The target is a rhodanese domain protein from Alphaproteobacteria.

Target sequence: MTIKGATTVDADGVVKLIEANANLVILDNRKEGDYAAGHIEGAVRLIDTDITGPDVLAKHIAAKTNPALFYCNGVKCGRAAAAAGKAIEYGYSKVYYYALGMDEWKAKGLPLVGK

Starting nanobody, numbered sequentially along the chain: EVQLQASGGGLVQAGGSLRLSCAASGRTSGLNIMAWFRQAPGKEREFVTAIRLFTGSTSYTDSVKGRFTISRDNAKNTVYLEMNSLKPEDTAVYYCATSSSIRARLDNIGPYGFYWGQGTQVTVSS

Every structure and every effect on binding described here comes from computational prediction, not from measurement.

The first candidate carries Arg52Lys + Ser57Lys + Ser100Ile, two mutations in CDR2 and one in CDR3. The starting nanobody has no reliably modelled position on the target, so the old residues have no known partners. The candidate scores below it. Its placement is just as uncertain, and the start remains the template, the best design so far, on which each candidate is built.

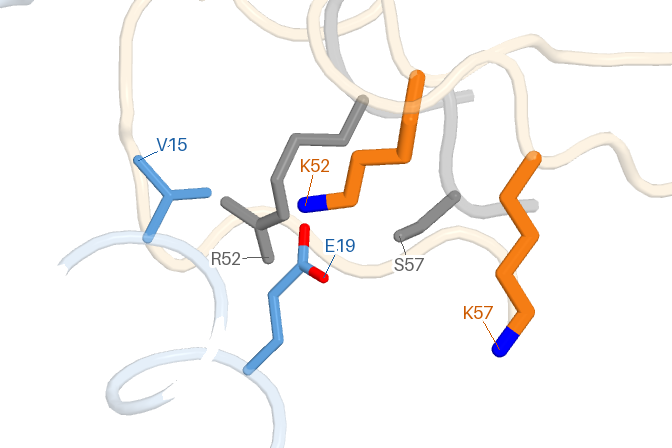
Arg52Lys and Ser57Lys with target Val15 and Glu19, showing old side chains in gray, new ones in orange and target residues in blue. In every panel, a dashed line is a polar contact in that particular model; a bond that most other predictions lack is treated as absent in the text.

Leu31Phe + Phe54Ser + Ile102Leu changes one residue in each CDR, again with no established contacts to go on. Computed binding goes down. This candidate also fails to settle on the target, leaving the drop unexplained.

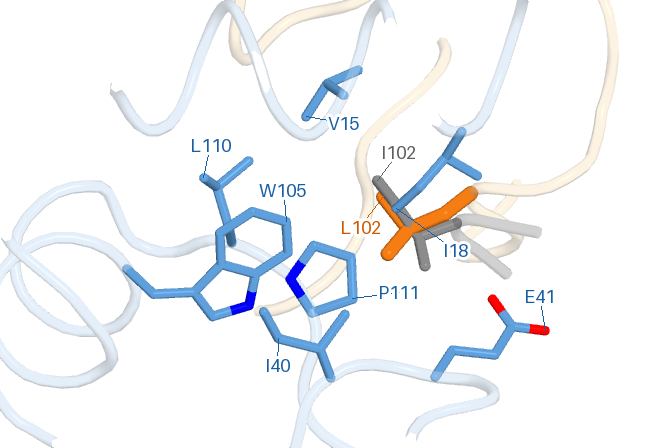
Ile102Leu with target residues including Ile18, Glu41, Trp105 and Pro111.

Phe54His swaps a CDR2 phenyl ring, whose partners are still undefined, for a smaller, more polar ring. Predicted affinity decreases. No dependable binding mode emerges to show why.

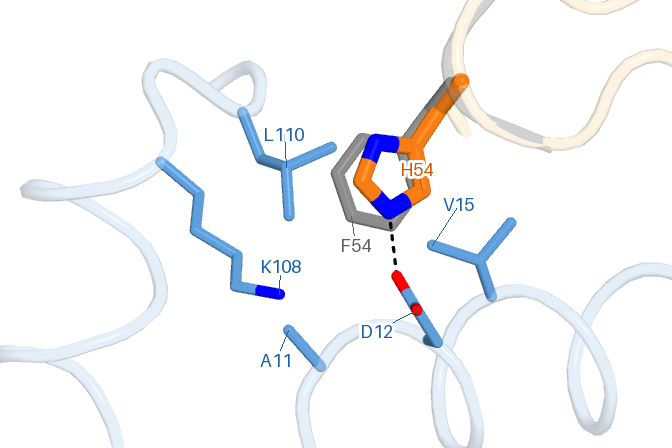
Phe54His with target Ala11, Asp12, Val15, Lys108 and Leu110.

Asn32Tyr puts a large aromatic side chain in CDR1, in place of a small amide with no assignable contacts. This candidate scores above the start and becomes the template. The nanobody now has a defined position, with Tyr32 lying against target Val15, Leu110 and Pro111. The ring probably anchors it by covering a hydrophobic patch that asparagine is too short and polar to use.

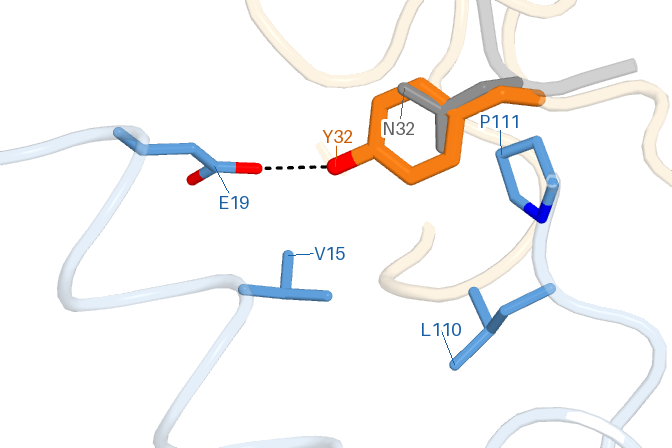
Asn32Tyr with target Val15, Glu19, Leu110 and Pro111.

Phe54Leu replaces a ring that, in the new template, nestles among target Ala11, Asp12, Val15, Lys108 and Leu110. Computed binding falls sharply, and the complex is no longer modelled with confidence. Since leucine is also hydrophobic, the site seems to need the size and flat face of the ring. Phe54 stays.

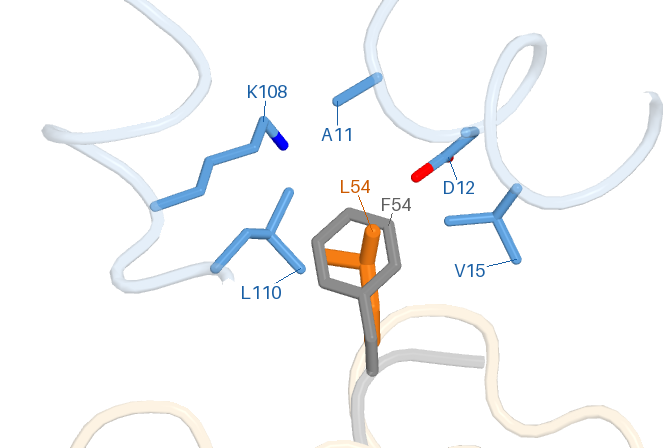
Phe54Leu with target Ala11, Asp12, Val15, Lys108 and Leu110.

The next candidate is Arg52Val + Ile102Leu. Binder Arg52 forms a salt bridge with target Glu19, while Ile102 touches target Ile18, Glu41 and Trp105 and makes a backbone hydrogen bond to Glu41. Predicted affinity increases, and both mutations enter the template. Val52 only grazes target Val15 and Glu19, and Leu102 keeps the old contacts and adds Pro111. Elsewhere, binder Thr55 reaches target Val15, Arg103 forms a salt bridge with Glu41, and Arg105 hydrogen-bonds to the backbone of Ile18, although Tyr32 leaves Leu110. Removing the long arginine may let the loops settle more favorably, but the two mutations cannot be credited separately.

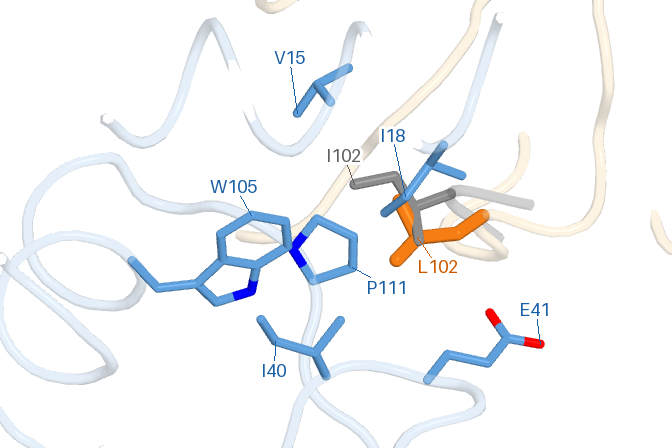
Ile102Leu with target Val15, Ile18, Ile40, Glu41, Trp105 and Pro111.

Ser99Thr + Leu102Ile + Arg103Lys makes three conservative changes in CDR3, one of them restoring the original residue at 102. Binder Ser99 has no lasting contact, Leu102 sits against target Ile18, Glu41, Trp105 and Pro111, and Arg103 pairs with Glu41. The candidate scores above the template and replaces it. Thr99 still has no steady partner, Ile102 loses target Trp105 but keeps the rest, and Lys103 rests against Glu41 without the salt bridge. Binder Thr55 also picks up target Lys16. These contacts do not readily explain the gain.

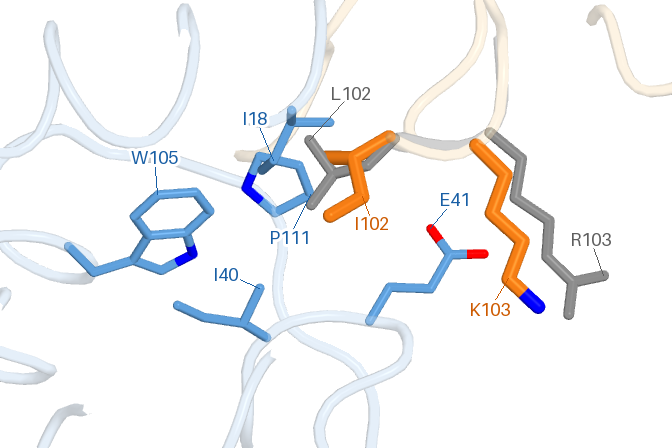
Leu102Ile and Arg103Lys with target Ile18, Ile40, Glu41, Trp105 and Pro111.

Thr55Ile alters the CDR2 residue that touches Val15 and Lys16 on a target helix. Computed binding goes up, so the mutation is carried forward. Ile55 keeps both contacts and extends to target Asp12. Binder Leu106 also gains a backbone hydrogen bond to target Glu19, while Ile102 loses Pro111. Isoleucine retains threonine's branching and trades its hydroxyl for more hydrocarbon, which probably covers the valine and the nonpolar stems of its charged neighbors better.

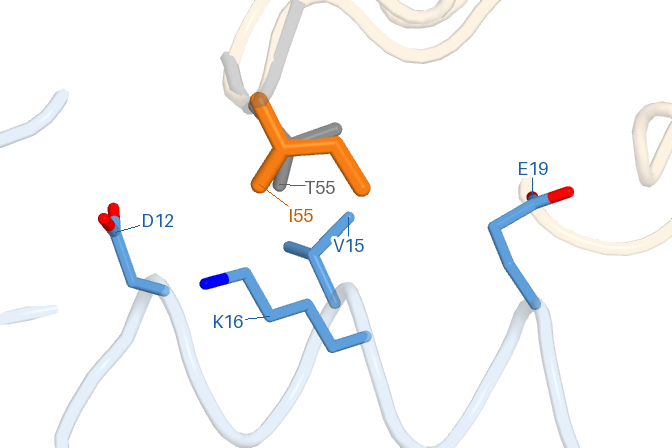
Thr55Ile with target Asp12, Val15, Lys16 and Glu19.

Gly30Asp + Tyr32Arg + Ile102Val changes three contact residues. Binder Gly30 makes a backbone-to-backbone hydrogen bond with target Gly109. Tyr32 covers target Val15 and Pro111 and by now also hydrogen-bonds to Glu19, and Ile102 meets Ile18 and Glu41. Predicted affinity decreases steeply, and the binding position becomes uncertain. Placing a charge on the hydrophobic patch, crowding the glycine's close approach and shortening residue 102 could each contribute.

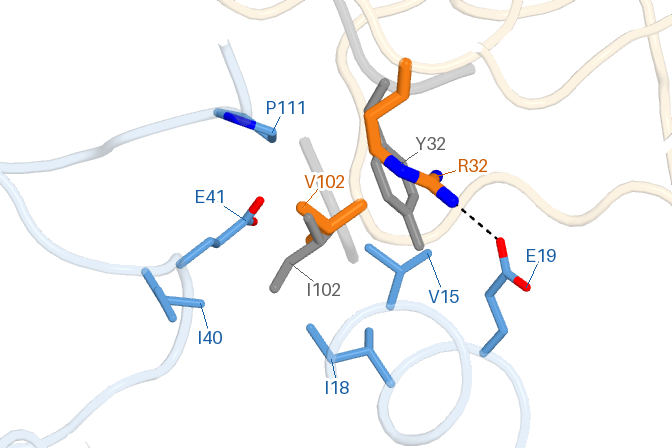
Ile102Val and Tyr32Arg with target residues including Val15, Ile18, Glu19, Glu41 and Pro111.

Ile55Glu introduces a carboxylate where isoleucine spans target Asp12, Val15 and Lys16. The candidate scores far below the template. It still docks, but Glu55 merely brushes target Asp12. Binder Tyr32 loses its hydrogen bond to target Glu19, Val52 loses Glu19 and Phe54 loses Ala11, though Tyr32 regains Leu110 and Ile102 regains Trp105. Lost hydrophobic cover and repulsion from Asp12 probably outweigh any attraction to Lys16. This fits the ranking at position 55, with isoleucine ahead of both threonine and glutamate.

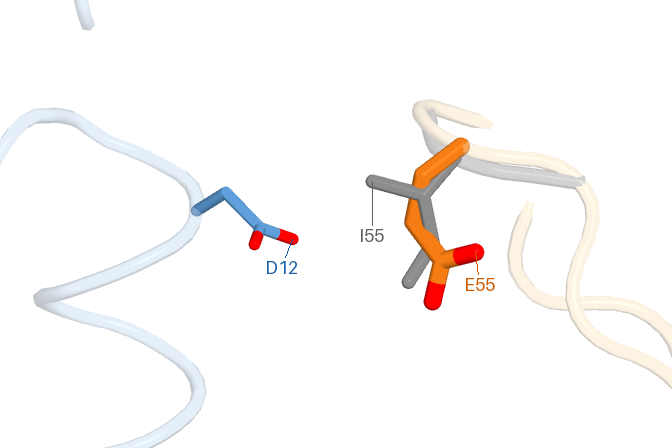
Ile55Glu with target Asp12, the old binder superimposed on the new pose.

Ser101Pro + Arg105Tyr + Asp107Gly reworks CDR3. Binder Ser101 hydrogen-bonds to target Glu41. Arg105 hydrogen-bonds to the backbone of target Ile18 and Glu19 and lies along Glu19 and Ala22, while Asp107 makes only glancing contact with Glu19. Computed binding drops a long way, with no trustworthy complex to inspect. Proline has no hydroxyl and tyrosine cannot reproduce arginine's several donors, so lost hydrogen bonds are a plausible cause, as is a change in loop shape.

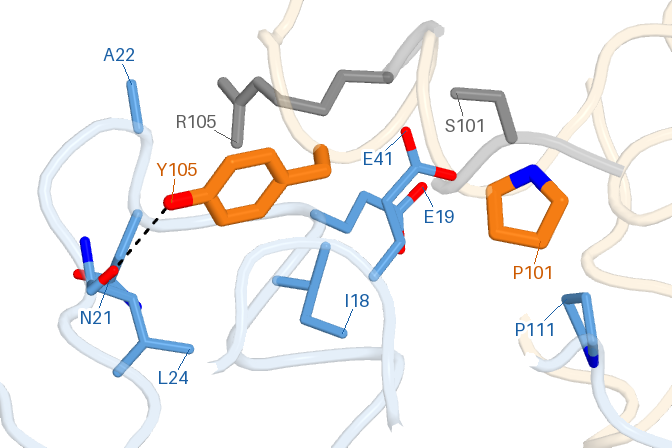
Arg105Tyr and Ser101Pro with target residues including Ile18, Glu19, Ala22 and Glu41.

In Ser101Val + Arg105Leu, aliphatic side chains replace the serine bonded to target Glu41 and the arginine bonded to the backbone of Ile18 and Glu19. There is a large decrease in predicted affinity, and the nanobody cannot be placed reliably. Neither new side chain can hydrogen-bond, which suggests that hydrophobic bulk is a poor substitute at one or both positions.

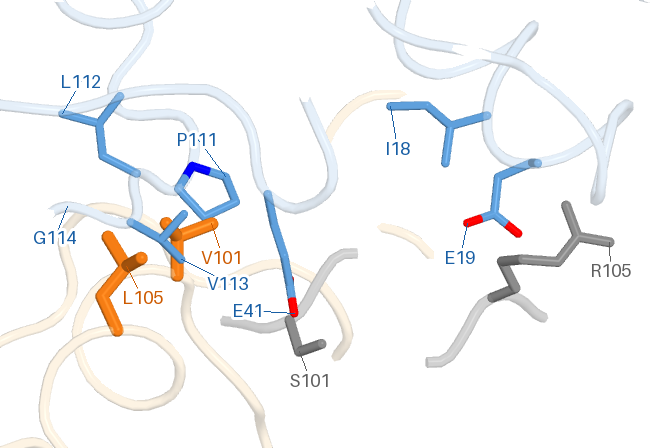
Arg105Leu and Ser101Val, overlaid on the earlier design's pose, with target residues including Ile18, Glu19, Glu41 and Pro111.

Ser29Pro + Phe54Ser + Arg105Gln spans all three CDRs. Binder Ser29 skims target Gly109, Phe54 occupies the site between Ala11, Val15 and Leu110, and Arg105 holds the backbone of Ile18 and Glu19. This combination scores well below the template and has no clear binding mode. Given the result with Phe54Leu, losing the ring could be enough, so little is learned about the other two mutations.

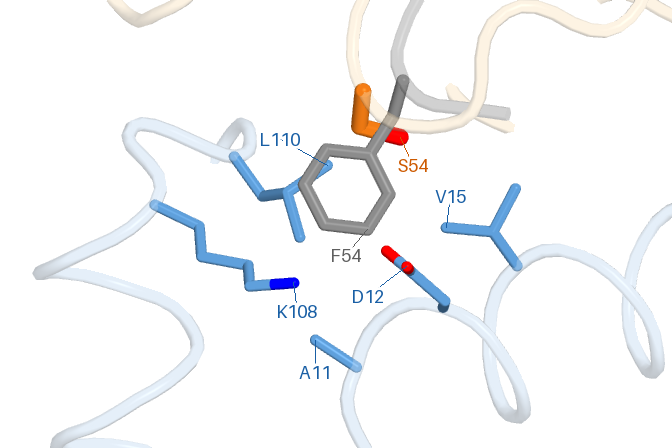
Phe54Ser with target Ala11, Asp12, Val15, Lys108 and Leu110.

Tyr32Leu + Phe54Ser + Ile55Ser changes three binder residues that all touch target Val15 and together cover the surrounding surface, from Asp12 and Lys16 to Leu110 and Pro111. Computed binding goes down heavily, and the modelled placement is unreliable. With both rings gone and two serines in their cluster, there is probably too little nonpolar surface left to hold the patch.

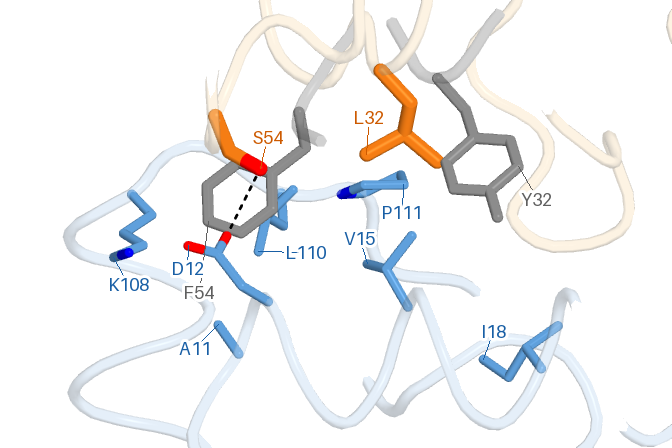
Phe54Ser and Tyr32Leu with target residues including Ala11, Val15, Ile18, Leu110 and Pro111.

Next comes Ser29Arg + Gly30Leu + Lys103Thr. Binder Ser29 lightly touches target Gly109, Gly30 shares a backbone hydrogen bond with it, and Lys103 rests on Glu41. Predicted affinity is much lower, and no convincing complex forms in the model. Bulky side chains may keep CDR1 from approaching the target loop, and threonine removes a positive charge beside Glu41, but the effects cannot be separated.

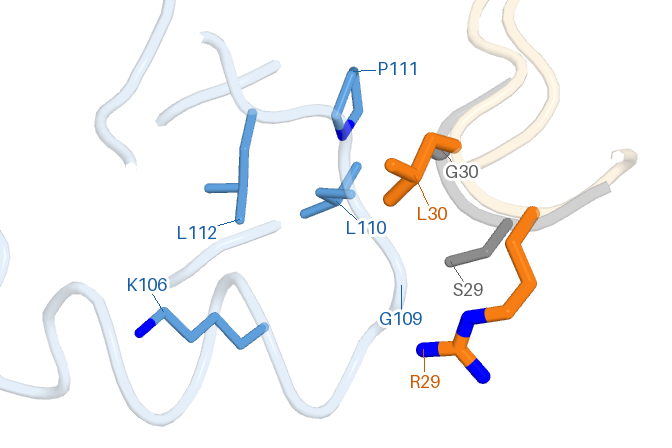
Gly30Leu and Ser29Arg with target Lys106, Gly109, Leu110, Pro111 and Leu112.

Asp107Glu lengthens by one carbon an acidic CDR3 side chain that just reaches target Glu19. The candidate scores about level with the template, which is retained. Glu107 has no persistent partner, so the position probably contributes little with either acid.

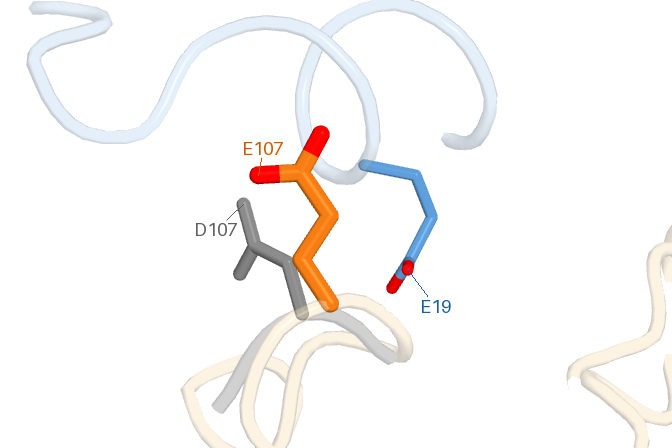
Asp107Glu with target Glu19.

Ser101Ala + Arg105Asn removes the hydroxyl that bonds to target Glu41 and shortens the residue that reaches the backbone of Ile18 and Glu19. Computed binding goes down by a wide margin, and the nanobody's position is again in doubt. Asparagine can donate hydrogen bonds but may lack the reach, and the missing hydroxyl could matter as much or more.

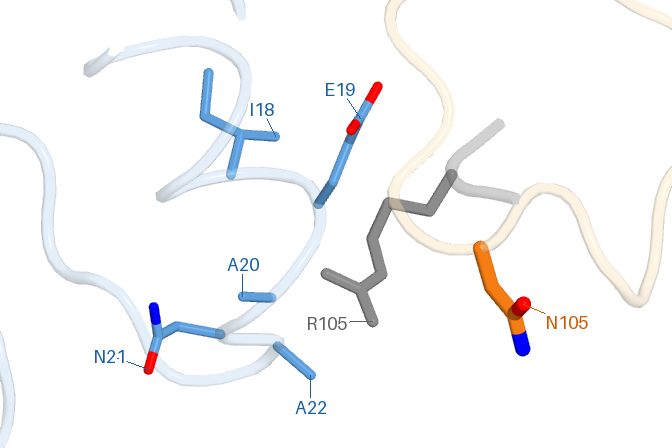
Arg105Asn with target Ile18, Glu19, Ala20, Asn21 and Ala22.

Ser101Gly removes only the serine side chain, the hydrogen-bond partner of target Glu41. The candidate scores far below the template and lacks a well-defined binding mode. Glycine may loosen the loop, but the lost hydroxyl is the feature shared with the proline, valine and alanine variants, making it the likelier explanation. It also means that those three candidates do not establish a need for binder Arg105.

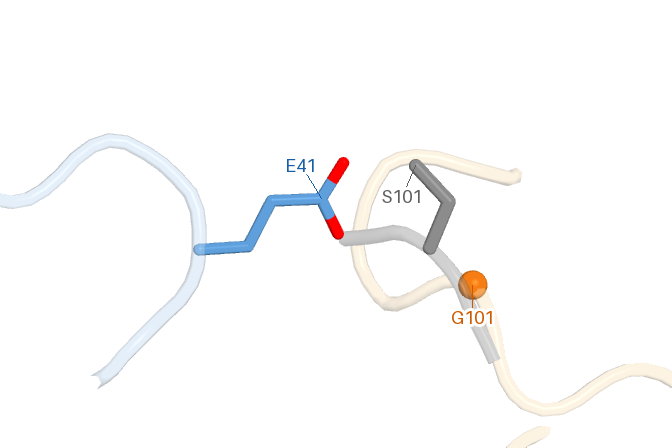
Ser101Gly with target Glu41.

The best design overall is the template reached with Thr55Ile. It differs from the start by Asn32Tyr + Arg52Val + Thr55Ile + Ser99Thr + Arg103Lys, scores far above it, and has a confidently predicted interface.

Final nanobody sequence: EVQLQASGGGLVQAGGSLRLSCAASGRTSGLYIMAWFRQAPGKEREFVTAIVLFIGSTSYTDSVKGRFTISRDNAKNTVYLEMNSLKPEDTAVYYCATTSSIKARLDNIGPYGFYWGQGTQVTVSS

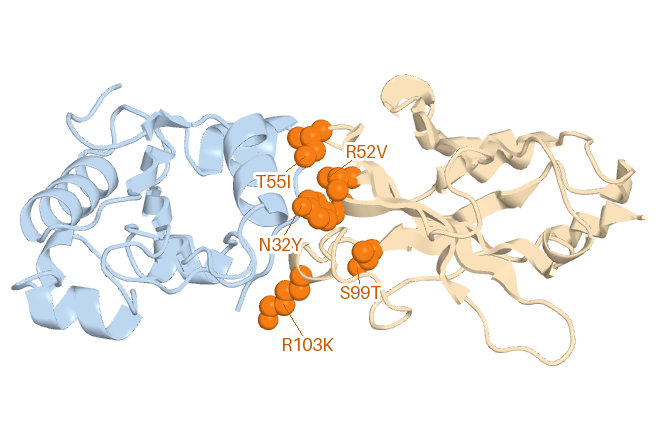
The whole final complex, with the target in pale blue, the binder in pale orange and the side chains that differ from the start as orange spheres.

The predictions favor a binder that covers the hydrophobic surface around target Val15, Leu110 and Pro111 and supplies hydrogen bonds to Glu19 and Glu41. For the hydrophobic part, single mutations support tyrosine at binder position 32, phenylalanine at 54 and a branched nonpolar residue such as isoleucine at 55. On the polar side, the clearest preference is for serine at binder position 101, facing target Glu41.

Other features of the best design were only varied in combination, so their support is weaker. Binder Gly30 meets the backbone of target Gly109, and a small Val52 sits by Glu19. Isoleucine or leucine at 102 lies against target Ile18, Lys103 sits beside Glu41, and Arg105 bonds to the backbone at the end of the helix carrying Ile18 and Glu19. Binder Leu106, never mutated, adds a backbone hydrogen bond to target Glu19, while position 107 accepts either acid.

The predictions argue against replacing the ring at binder position 54, placing an acid at 55 near target Asp12, and removing the hydroxyl at 101. More tentatively, they disfavor side chains at 30 and a charge at 32. Salt bridges are not worth keeping for their own sake here, since two candidates give one up and still increase in predicted affinity.